# Substitutions in a nanobody designed against a DUF1572 protein

The target, a DUF1572 domain-containing protein from Bacteroidota, has the sequence: MKLNKEIQRDISSRLNESLERIETCLDLINETELWWAPNAQCNSIGNQILHLEGNVRQYLISGLGGKQDVRKRNFEFSTNSGFSKEELLEKLKGTLRDSLDIISKLKEEQLLDVKKIQVYELNGLSILIHVTEHFSYHTGQIALLTKLIKIQDLGFYAGLDLA

The starting nanobody has the sequence: QVQLVESGGALVQPGGSLRLSCAASGFTDDDYLMRWYRQAPGKEREWVAGMWSTTGSPSYEDSVKGRFTISRDDARNTVYLQMNSLKPEDTAVYYCNVLGEKQYWGQGTQVTVSS

Backbone model:
């Protein structure tokens, strides 16, 4: 079993798990709650989905995939209307699908090749770890905001024996 | 200055087909949402279909799924709505909409499905 194939499989599994959790959260909230935030220093669920999509597209589609970087990061945080939860989810799912295809085709040497992204110089492995970590971080925030809105268990581990 | 110009609206018989076009000029965003809306007389404007410029993934309102197809020609900066198996309830003014940093609307094109 090759190391790069294990890395690809684990990264893809973790990104898909986080996407599934985001979908669960979106199913529980309405279109007004999508843009709600507890205070001015917090980002809404809608802003966080836009931010996740932008990060994945910039790091994976552009950084690893070589496509032109068209990300406008400031817009991810200033937007507070205009997109539905279905539209935002479809954007994130589409970008993740394209990104997972890129990941599945990575060669071992690409894990060590350095790319410039934003102000950083990162090799392919560091890009994968960053995106996975960043995705999980914001998935956790989305889950927290959903609990603040709905005051209920999200069921992520239902039926599993974690003891 | 951004302009969206729809064309292709016509009178057609039930079961017929039309292709609507939306030509964009002056628009410079690379990450945006393209949408078609429609408004029947006396009704609120309703969403019909959408497509993100980045992924090309389409989505559709339930009543048009399988009959309508949204697509894009990047070379011509044009968005299309292919409408097949048209029904009288599809009669409406169809509007092109683009949402990026700002939202833009076209003028609308009339589609009438009638014997």
């Amino acid at each position: 079993m090759k190391l790069n194939k294990e890395i690809q499989r684990d990264i893809s599994s973790r990104l898909n798990e986080s996407l599934e959790r985001i979908e669960t959260c979106l199913d529980l909230i309405n279109e007004t709650e999508l843009w709600w935030a507890p205070n001015a220093q917090c980002n809404s669920i809608g802003n966080q989905i836009l931010h996740l999509e932008g990060n994945v597209r910039q790091y994976l589609i552009s950084g690893l995939g070589g496509k032109q970087d068209v990300r406008k990061r400031n817009f991810e945080f200033s937007t507070n209307s205009g997109f539905s939860k279905e539209e935002l989810l479809e954007k994130l799912k589409g970008t993740l699908r394209d990104s997972l295809d890129i990941i599945s085709k990575l060669k071992e040497e690409q894990l060590l090749d350095v790319k410039k992204i934003q102000v950083y110089e990162l090799n392919g492995l560091s890009i994968l770890i960053h995106v996975t970590e960043h995705f999980s971080y914001h998935t956790g925030q989305i889950a927290l905001l959903t609990k603040l809105i709905k005051i209920q268990d999200l069921g992520f581990y239902a039926g599993l024996d974690l003891a | 200055q951004v302009q969206l110009v729809e064309s292709g609206g016509a009178l057609v018989q039930p079961g017929g087909s039309l292709r609507l076009s939306c030509a964009a000029s002056g628009f410079t965003d690379d990450d945006y949402l393209m949408r078609w809306y429609r408004q029947a007389p006396g009704k609120e404007r309703e969403w019909v279909a959408g497509m993100w410029s980045t992924t090309g993934s389409p989505s559709y309102e339930d009543s048009v799924k399988g009959r309508f197809t949204i697509s894009r020609d990047d070379a011509r900066n044009t968005v299309y709505l292919q409408m097949n198996s048209l029904k009288p309830e599809d009669t409406a003014v169809y509007y092109c909409n683009v949402l990026g940093e700002k939202q833009y609307w076209g003028q609308g094109t009339q589609v009438t499905v009638s014997s």

The site is largely helical and highly charged, with target Glu53, Arg57, Glu87 and Lys91 on helices and Val70, Lys72, Gly82 and Phe83 in loops. All three complementarity-determining regions (CDRs) of the nanobody reach it. Residues are numbered sequentially along each chain, not by an antibody scheme.

All structures and outcomes described here are computed, not measured. Each step alters the best design so far, called the baseline, and is compared with it.

## Step 1: P58T

Binder Pro58, in CDR2, has no persistent contact with the target. The P58T variant is predicted to bind about as well as the baseline, which is retained.

Thr58 only grazes target Glu90. Binder Ser59 gains contact with target Glu86, while binder Ser57 loses a hydrogen bond to target Arg97 and binder Glu101 leaves target Phe75. These shifts appear to matter little overall.

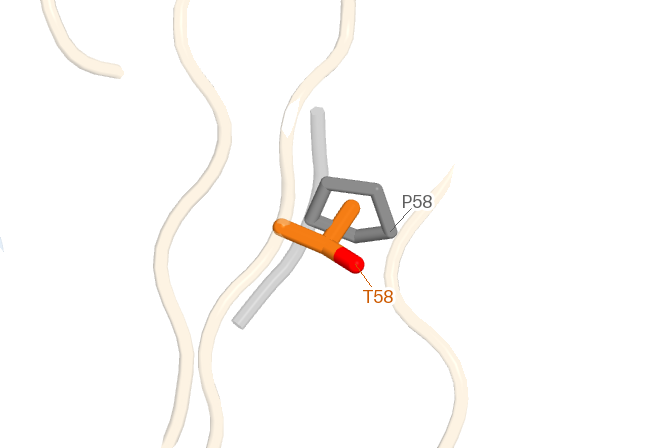
Close-up of P58T, with the old side chain gray and the new one orange; target residues, blue in these views, are too distant to be drawn here. Throughout, dashed lines are the polar contacts of just the one model drawn; only those that persist from model to model count as bonds in the text.

## Step 2: D31T

Binder Asp31, in CDR1, forms salt bridges with target Arg57 and Lys91, although it also lies near the like-charged Glu53. For D31T, the predicted result is a large loss of binding relative to the baseline, and the substitution is dropped.

The variant cannot be placed reliably on the target. Neutral threonine cannot form salt bridges, which suggests that attraction to the two basic residues outweighs repulsion from Glu53.

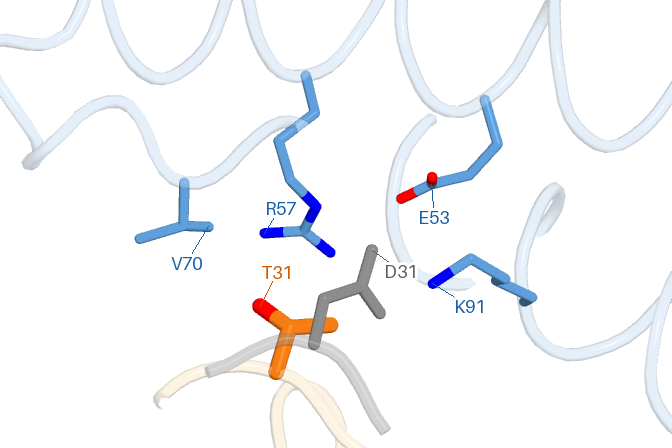
Close-up of D31T with target Glu53, Arg57, Val70 and Lys91.

## Step 3: D30L/P58T/K102E

Binder Asp30, in CDR1, rests against target Val70, whereas Pro58 and the CDR3 residue Lys102 make no lasting contact. As a result of D30L/P58T/K102E, predicted affinity is gained, and this variant becomes the baseline.

Leu30 keeps the contact with target Val70, Thr58 brushes target Glu90, and Glu102 stays clear. Binder Glu101 now lies against target Lys72 and leaves Phe75, and the bond from binder Ser57 to target Arg97 disappears. Leucine is a more natural partner for valine than aspartate is, and P58T alone made little difference, but the contributions of D30L and K102E cannot be separated.

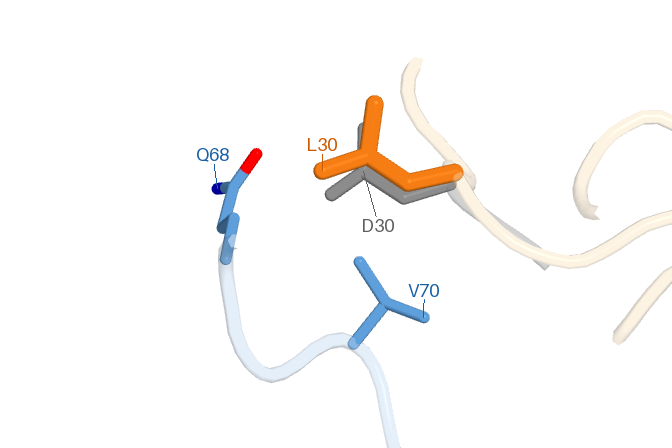
Close-up of D30L with target Gln68 and Val70.

## Step 4: L99R

Binder Leu99, in CDR3, lies against target Gly82 and Phe83. The L99R variant is modelled to bind more strongly than the baseline and replaces it.

Arg99 retains only the Phe83 contact, so the contacts do not explain the gain. Arginine may suit this loop because its long side chain can cover an aromatic ring while offering a polar tip to nearby groups.

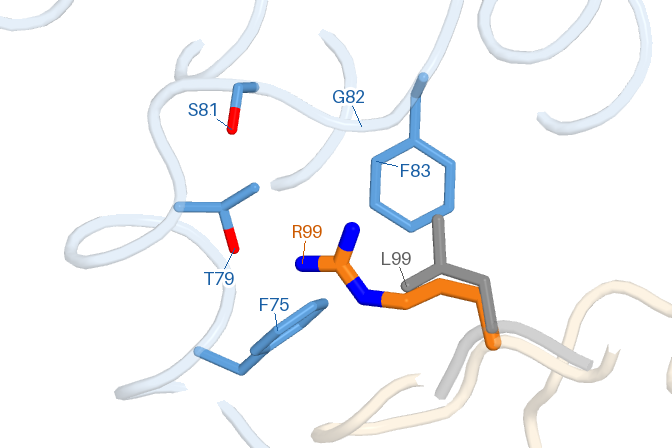
Close-up of L99R with target Phe75, Thr79, Ser81, Gly82 and Phe83.

## Step 5: D31E

In the current baseline, binder Asp31 pairs with target Lys91 and remains close to Glu53. By the model's reckoning, the D31E variant is a weaker binder, so aspartate stays.

Glu31 has the same salt bridge and the same acidic neighbor. Keeping the charge costs less than removing it did, but the extra methylene group may position the carboxylate less well among the target's mixed charges.

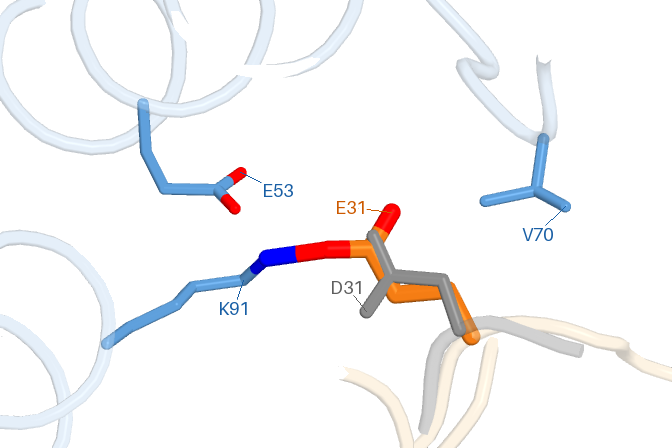
Close-up of D31E with target Glu53, Val70 and Lys91.

## Step 6: W52F

Binder Trp52, in CDR2, sits against target Phe83, Glu87 and Lys91 and donates a hydrogen bond to the Glu87 backbone. With W52F, affinity is expected to stay put, and the baseline is unchanged.

Phe52 touches target Glu87, Glu90 and Lys91, giving up Phe83 and the hydrogen bond. Meanwhile, binder Ser57 hydrogen-bonds to target Glu90, and binder Arg99 reaches target Phe75 and bonds to Thr79. An aromatic ring lying along the nonpolar stems of the charged side chains seems sufficient, perhaps helped by these new contacts.

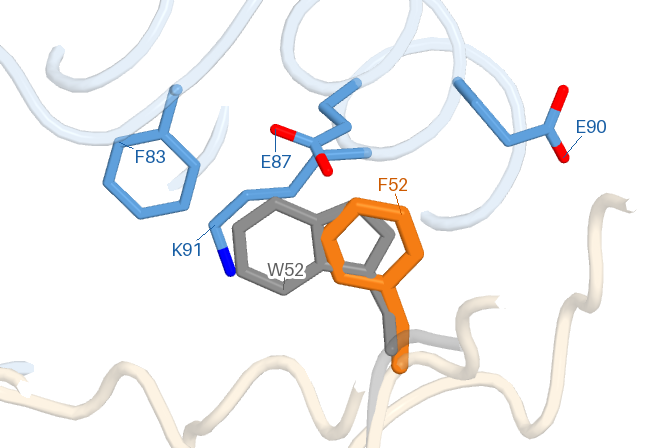
Close-up of W52F with target Phe83, Glu87, Glu90 and Lys91.

## Step 7: R35H

Binder Arg35, in CDR1, forms a salt bridge with target Glu87 and a hydrogen bond to the Gly82 backbone. The R35H variant is predicted to bind far less avidly than the baseline and is set aside.

No dependable binding orientation emerges. Histidine is shorter and mostly uncharged at neutral pH, so it probably cannot link the target's helix and loop as arginine does.

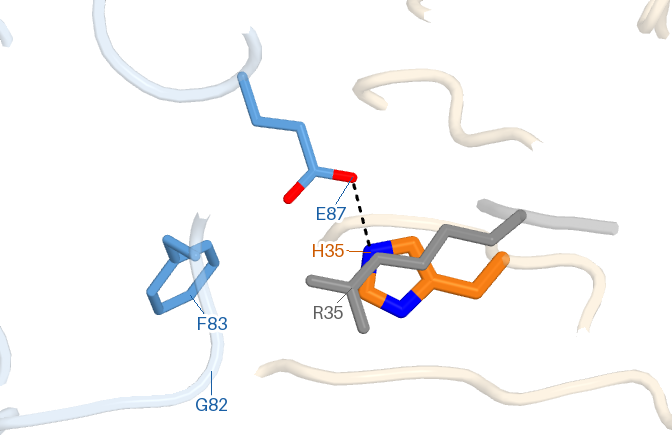
Close-up of R35H with target Gly82, Phe83 and Glu87.

## Step 8: D31Y/T58P/R99I

Binder Asp31 pairs with target Lys91 near Glu53, Thr58 skims target Glu90, and Arg99 lies against target Phe83. For D31Y/T58P/R99I, the computed result is a large loss of binding, and none of the substitutions is kept.

The variant's position on the target is uncertain. Removal of the charge at position 31 is a plausible cause, given D31T, but losing Arg99 may contribute, and this step does not isolate either.

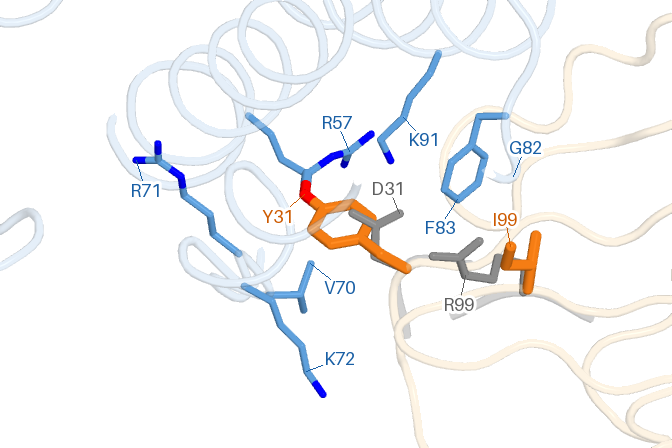
Close-up of D31Y and R99I with target Arg57, Val70, Arg71, Lys72, Gly82, Phe83 and Lys91.

## Step 9: R99V

Binder Arg99 has target Phe83 as its partner in the baseline. As a result of R99V, predicted affinity declines, and arginine is retained.

Val99 still touches Phe83. Since both leucine and valine fare worse than arginine, hydrophobic contact alone seems to be less useful here than length, charge or hydrogen-bonding capacity.

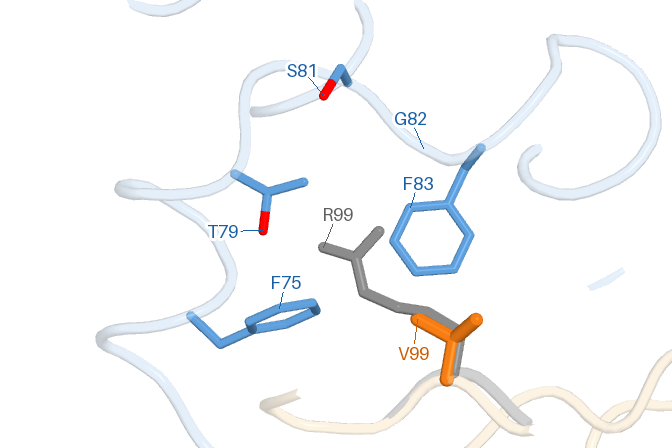
Close-up of R99V with target Phe75, Thr79, Ser81, Gly82 and Phe83.

## Step 10: W52R/T54Y/S57Q

In the binder's CDR2, Trp52 covers target Phe83, Glu87 and Lys91, Thr54 touches and hydrogen-bonds to target Arg57, and Ser57 meets target Glu90. The W52R/T54Y/S57Q variant is modelled to bind much less strongly than the baseline and is discarded.

The model finds no convincing arrangement for the complex. An aromatic ring gives way to a positive charge near target Lys91, and two small residues become larger, so repulsion or crowding could be responsible. No single substitution can be blamed.

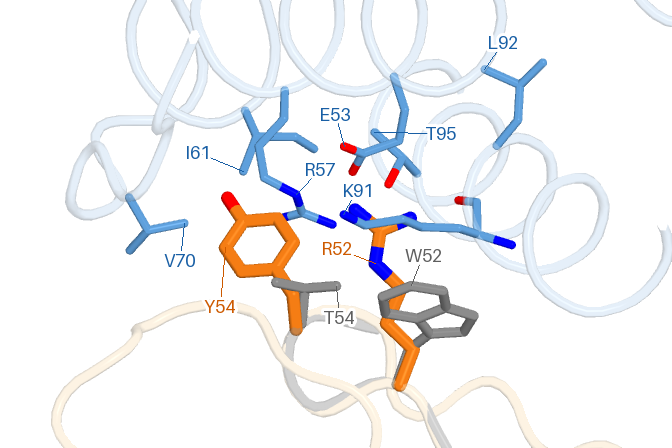
Close-up of W52R and T54Y, with the variant laid onto the earlier design's pose, showing target Glu53, Arg57, Ile61, Val70, Lys91, Leu92 and Thr95.

## Step 11: T58A

Binder Thr58 makes only marginal contact with target Glu90. By the model's reckoning, the T58A variant is about as good a binder as the baseline, which stands.

Ala58 has the same faint contact, suggesting that the threonine hydroxyl and methyl groups contribute little.

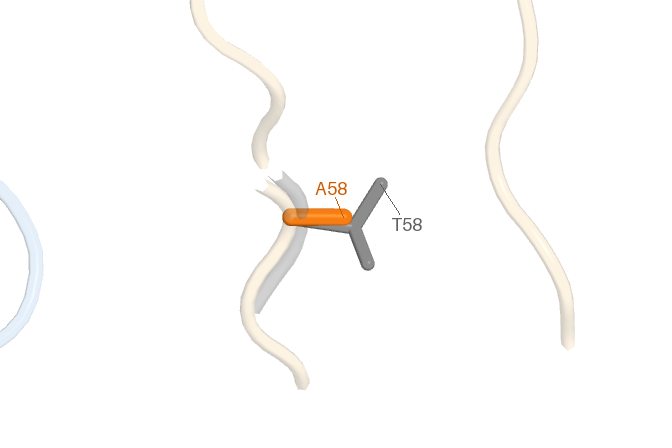
Close-up of T58A, with no target residue near enough to be drawn.

## Step 12: T58I

Binder Thr58, at the fringe of target Glu90, is now exchanged for a larger, nonpolar residue. With T58I, affinity is expected to remain about the same, and threonine stays.

Ile58 likewise just skims Glu90. Proline, threonine, alanine and isoleucine all behave similarly, presumably because this side chain is mostly outside the interface.

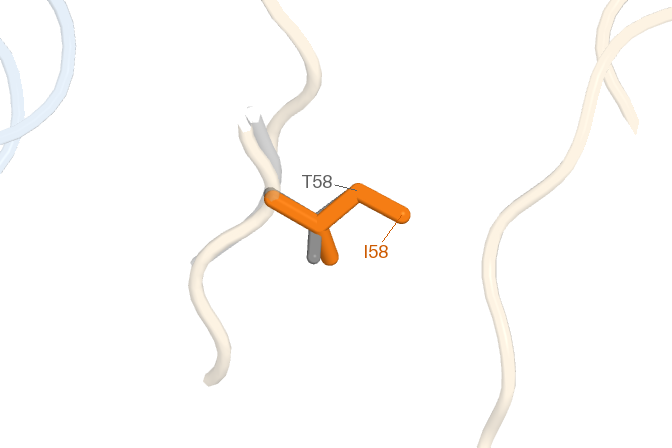
Close-up of T58I, with no target residue within drawing range.

## Step 13: G100V

Binder Gly100, in CDR3, lightly touches target Phe75. The G100V variant is predicted to bind less avidly than the baseline and is not carried forward.

Val100 is in equally slight contact with Phe75, so the contacts offer no explanation. A branched residue may restrict a loop conformation that glycine permits.

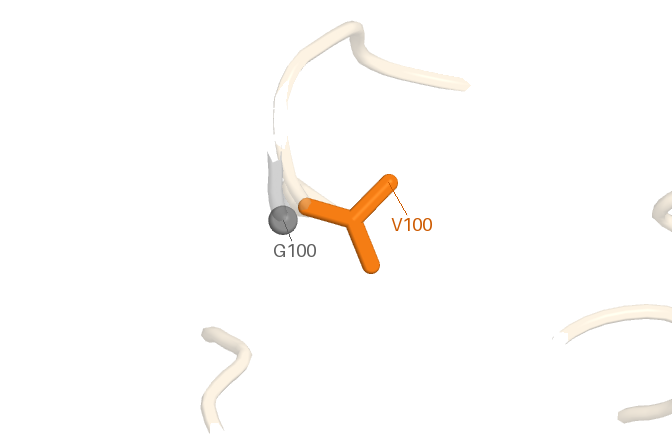
Close-up of G100V, with no target residue close enough to appear.

## Step 14: W52D

Binder Trp52 spans target Phe83, Glu87 and Lys91, with a hydrogen bond to the Glu87 backbone. For W52D, the predicted result is a large loss of binding, and tryptophan is kept.

Asp52 forms a salt bridge with target Lys91 but lies near the like-charged Glu53 and loses the ring's packing. Binder Asp31 gains contact with target Val70, and binder Trp47 meets target Glu86 and bonds to Glu87, while binder Asp29 loses a salt bridge with target Lys72. The new interactions apparently cannot replace a broad aromatic surface.

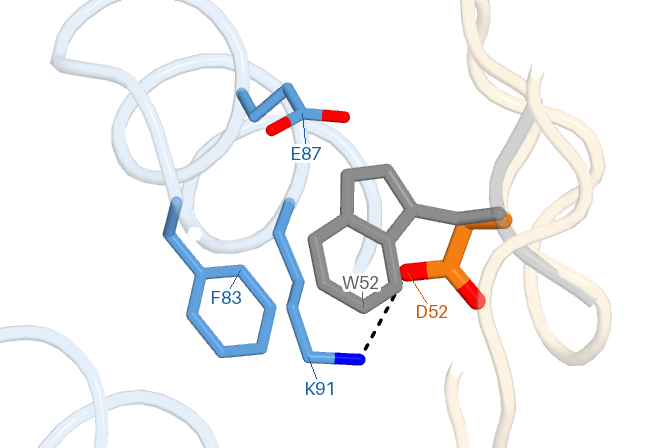
Close-up of W52D with target Phe83, Glu87 and Lys91.

## Step 15: W52Q

Binder Trp52, with its contacts to target Phe83, Glu87 and Lys91, is here replaced by a neutral polar residue. As a result of W52Q, predicted affinity falls sharply, and the baseline is retained.

Gln52 touches only target Lys91. Binder Arg99 gains contact with target Phe75 and a bond to Thr79, but binder Asp29 and Glu101 both lose salt bridges with target Lys72. Because glutamine adds no charge and phenylalanine is tolerated, the missing ring is the likeliest common cause of the losses at this position.

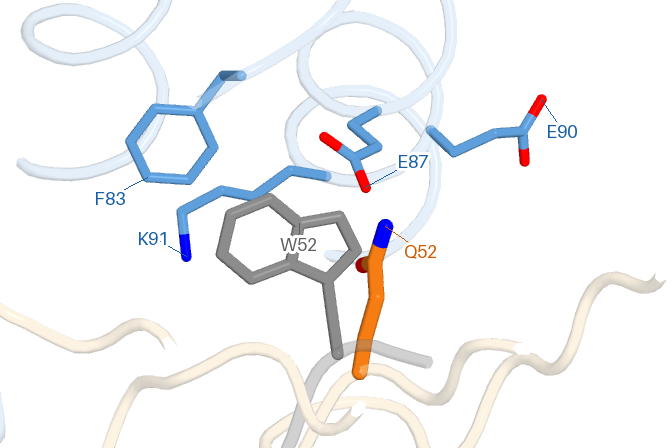
Close-up of W52Q with target Phe83, Glu87, Glu90 and Lys91.

## Step 16: S59I

Binder Ser59, in CDR2, rests against target Glu86. The S59I variant is modelled to bind more strongly than the baseline and takes its place.

Ile59 extends across target Glu86, Glu87 and Glu90. Although this helical face is acidic, the methylene groups of its glutamates offer nonpolar surface, which isoleucine probably covers better than serine.

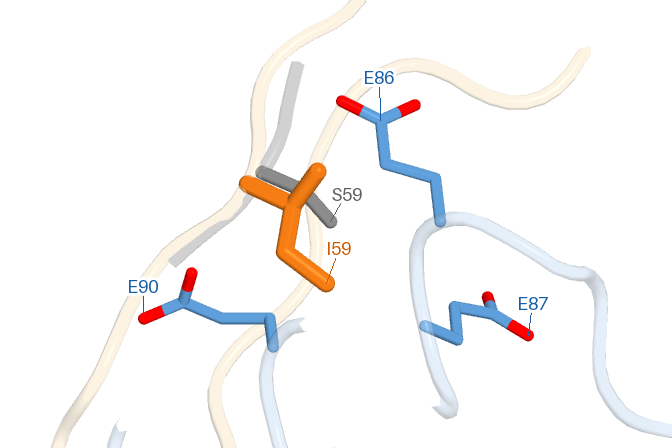
Close-up of S59I with target Glu86, Glu87 and Glu90.

## Step 17: L33I

Binder Leu33, in CDR1, nestles against target Phe83 and Glu87. By the model's reckoning, the L33I variant binds about as well as the baseline, so leucine remains.

Ile33 preserves both contacts, suggesting that either branching pattern suits a hydrophobic side chain of this size.

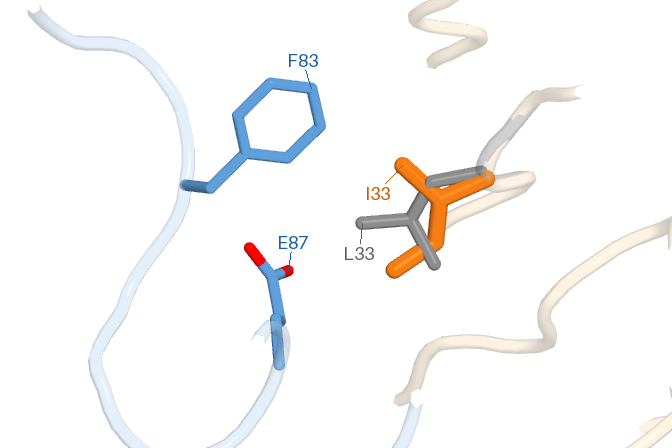
Close-up of L33I with target Phe83 and Glu87.

## The final design

The best design carries D30L/P58T/S59I/L99R/K102E and is predicted to bind far better than the starting nanobody. Its interface is modelled with confidence, and there binder Arg99 also hydrogen-bonds to the backbone of target Ser81.

Its sequence is: QVQLVESGGALVQPGGSLRLSCAASGFTDLDYLMRWYRQAPGKEREWVAGMWSTTGSTIYEDSVKGRFTISRDDARNTVYLQMNSLKPEDTAVYYCNVRGEEQYWGQGTQVTVSS

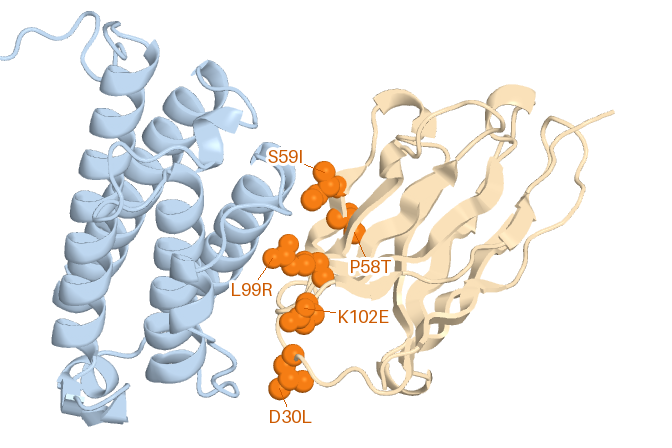
The whole final complex, with the target pale blue, the binder pale orange and the side chains that differ from the start shown as orange spheres.

## What the target wants from a binder

The predictions favor two charged anchors on the binder: aspartate at 31, facing target Arg57 and Lys91, and arginine at 35, linking target Glu87 to the Gly82 backbone. They also favor an aromatic residue at 52, tryptophan or phenylalanine, against target Glu87 and Lys91.

Around this core, the preferred binder residues are leucine or isoleucine at 33 and arginine at 99, both against target Phe83, and isoleucine at 59 across the target's glutamates. Leucine at 30 plausibly suits target Val70, although it is tested only in combination. Position 58 is permissive.

The predictions argue most strongly against neutralizing Asp31, replacing Arg35 with histidine, or exchanging the ring at 52 for a polar or charged side chain. Glutamate at 31 and valine at 99 or 100 carry smaller expected penalties. Charged as this site is, it appears to reward nonpolar coverage as well as precisely placed salt bridges.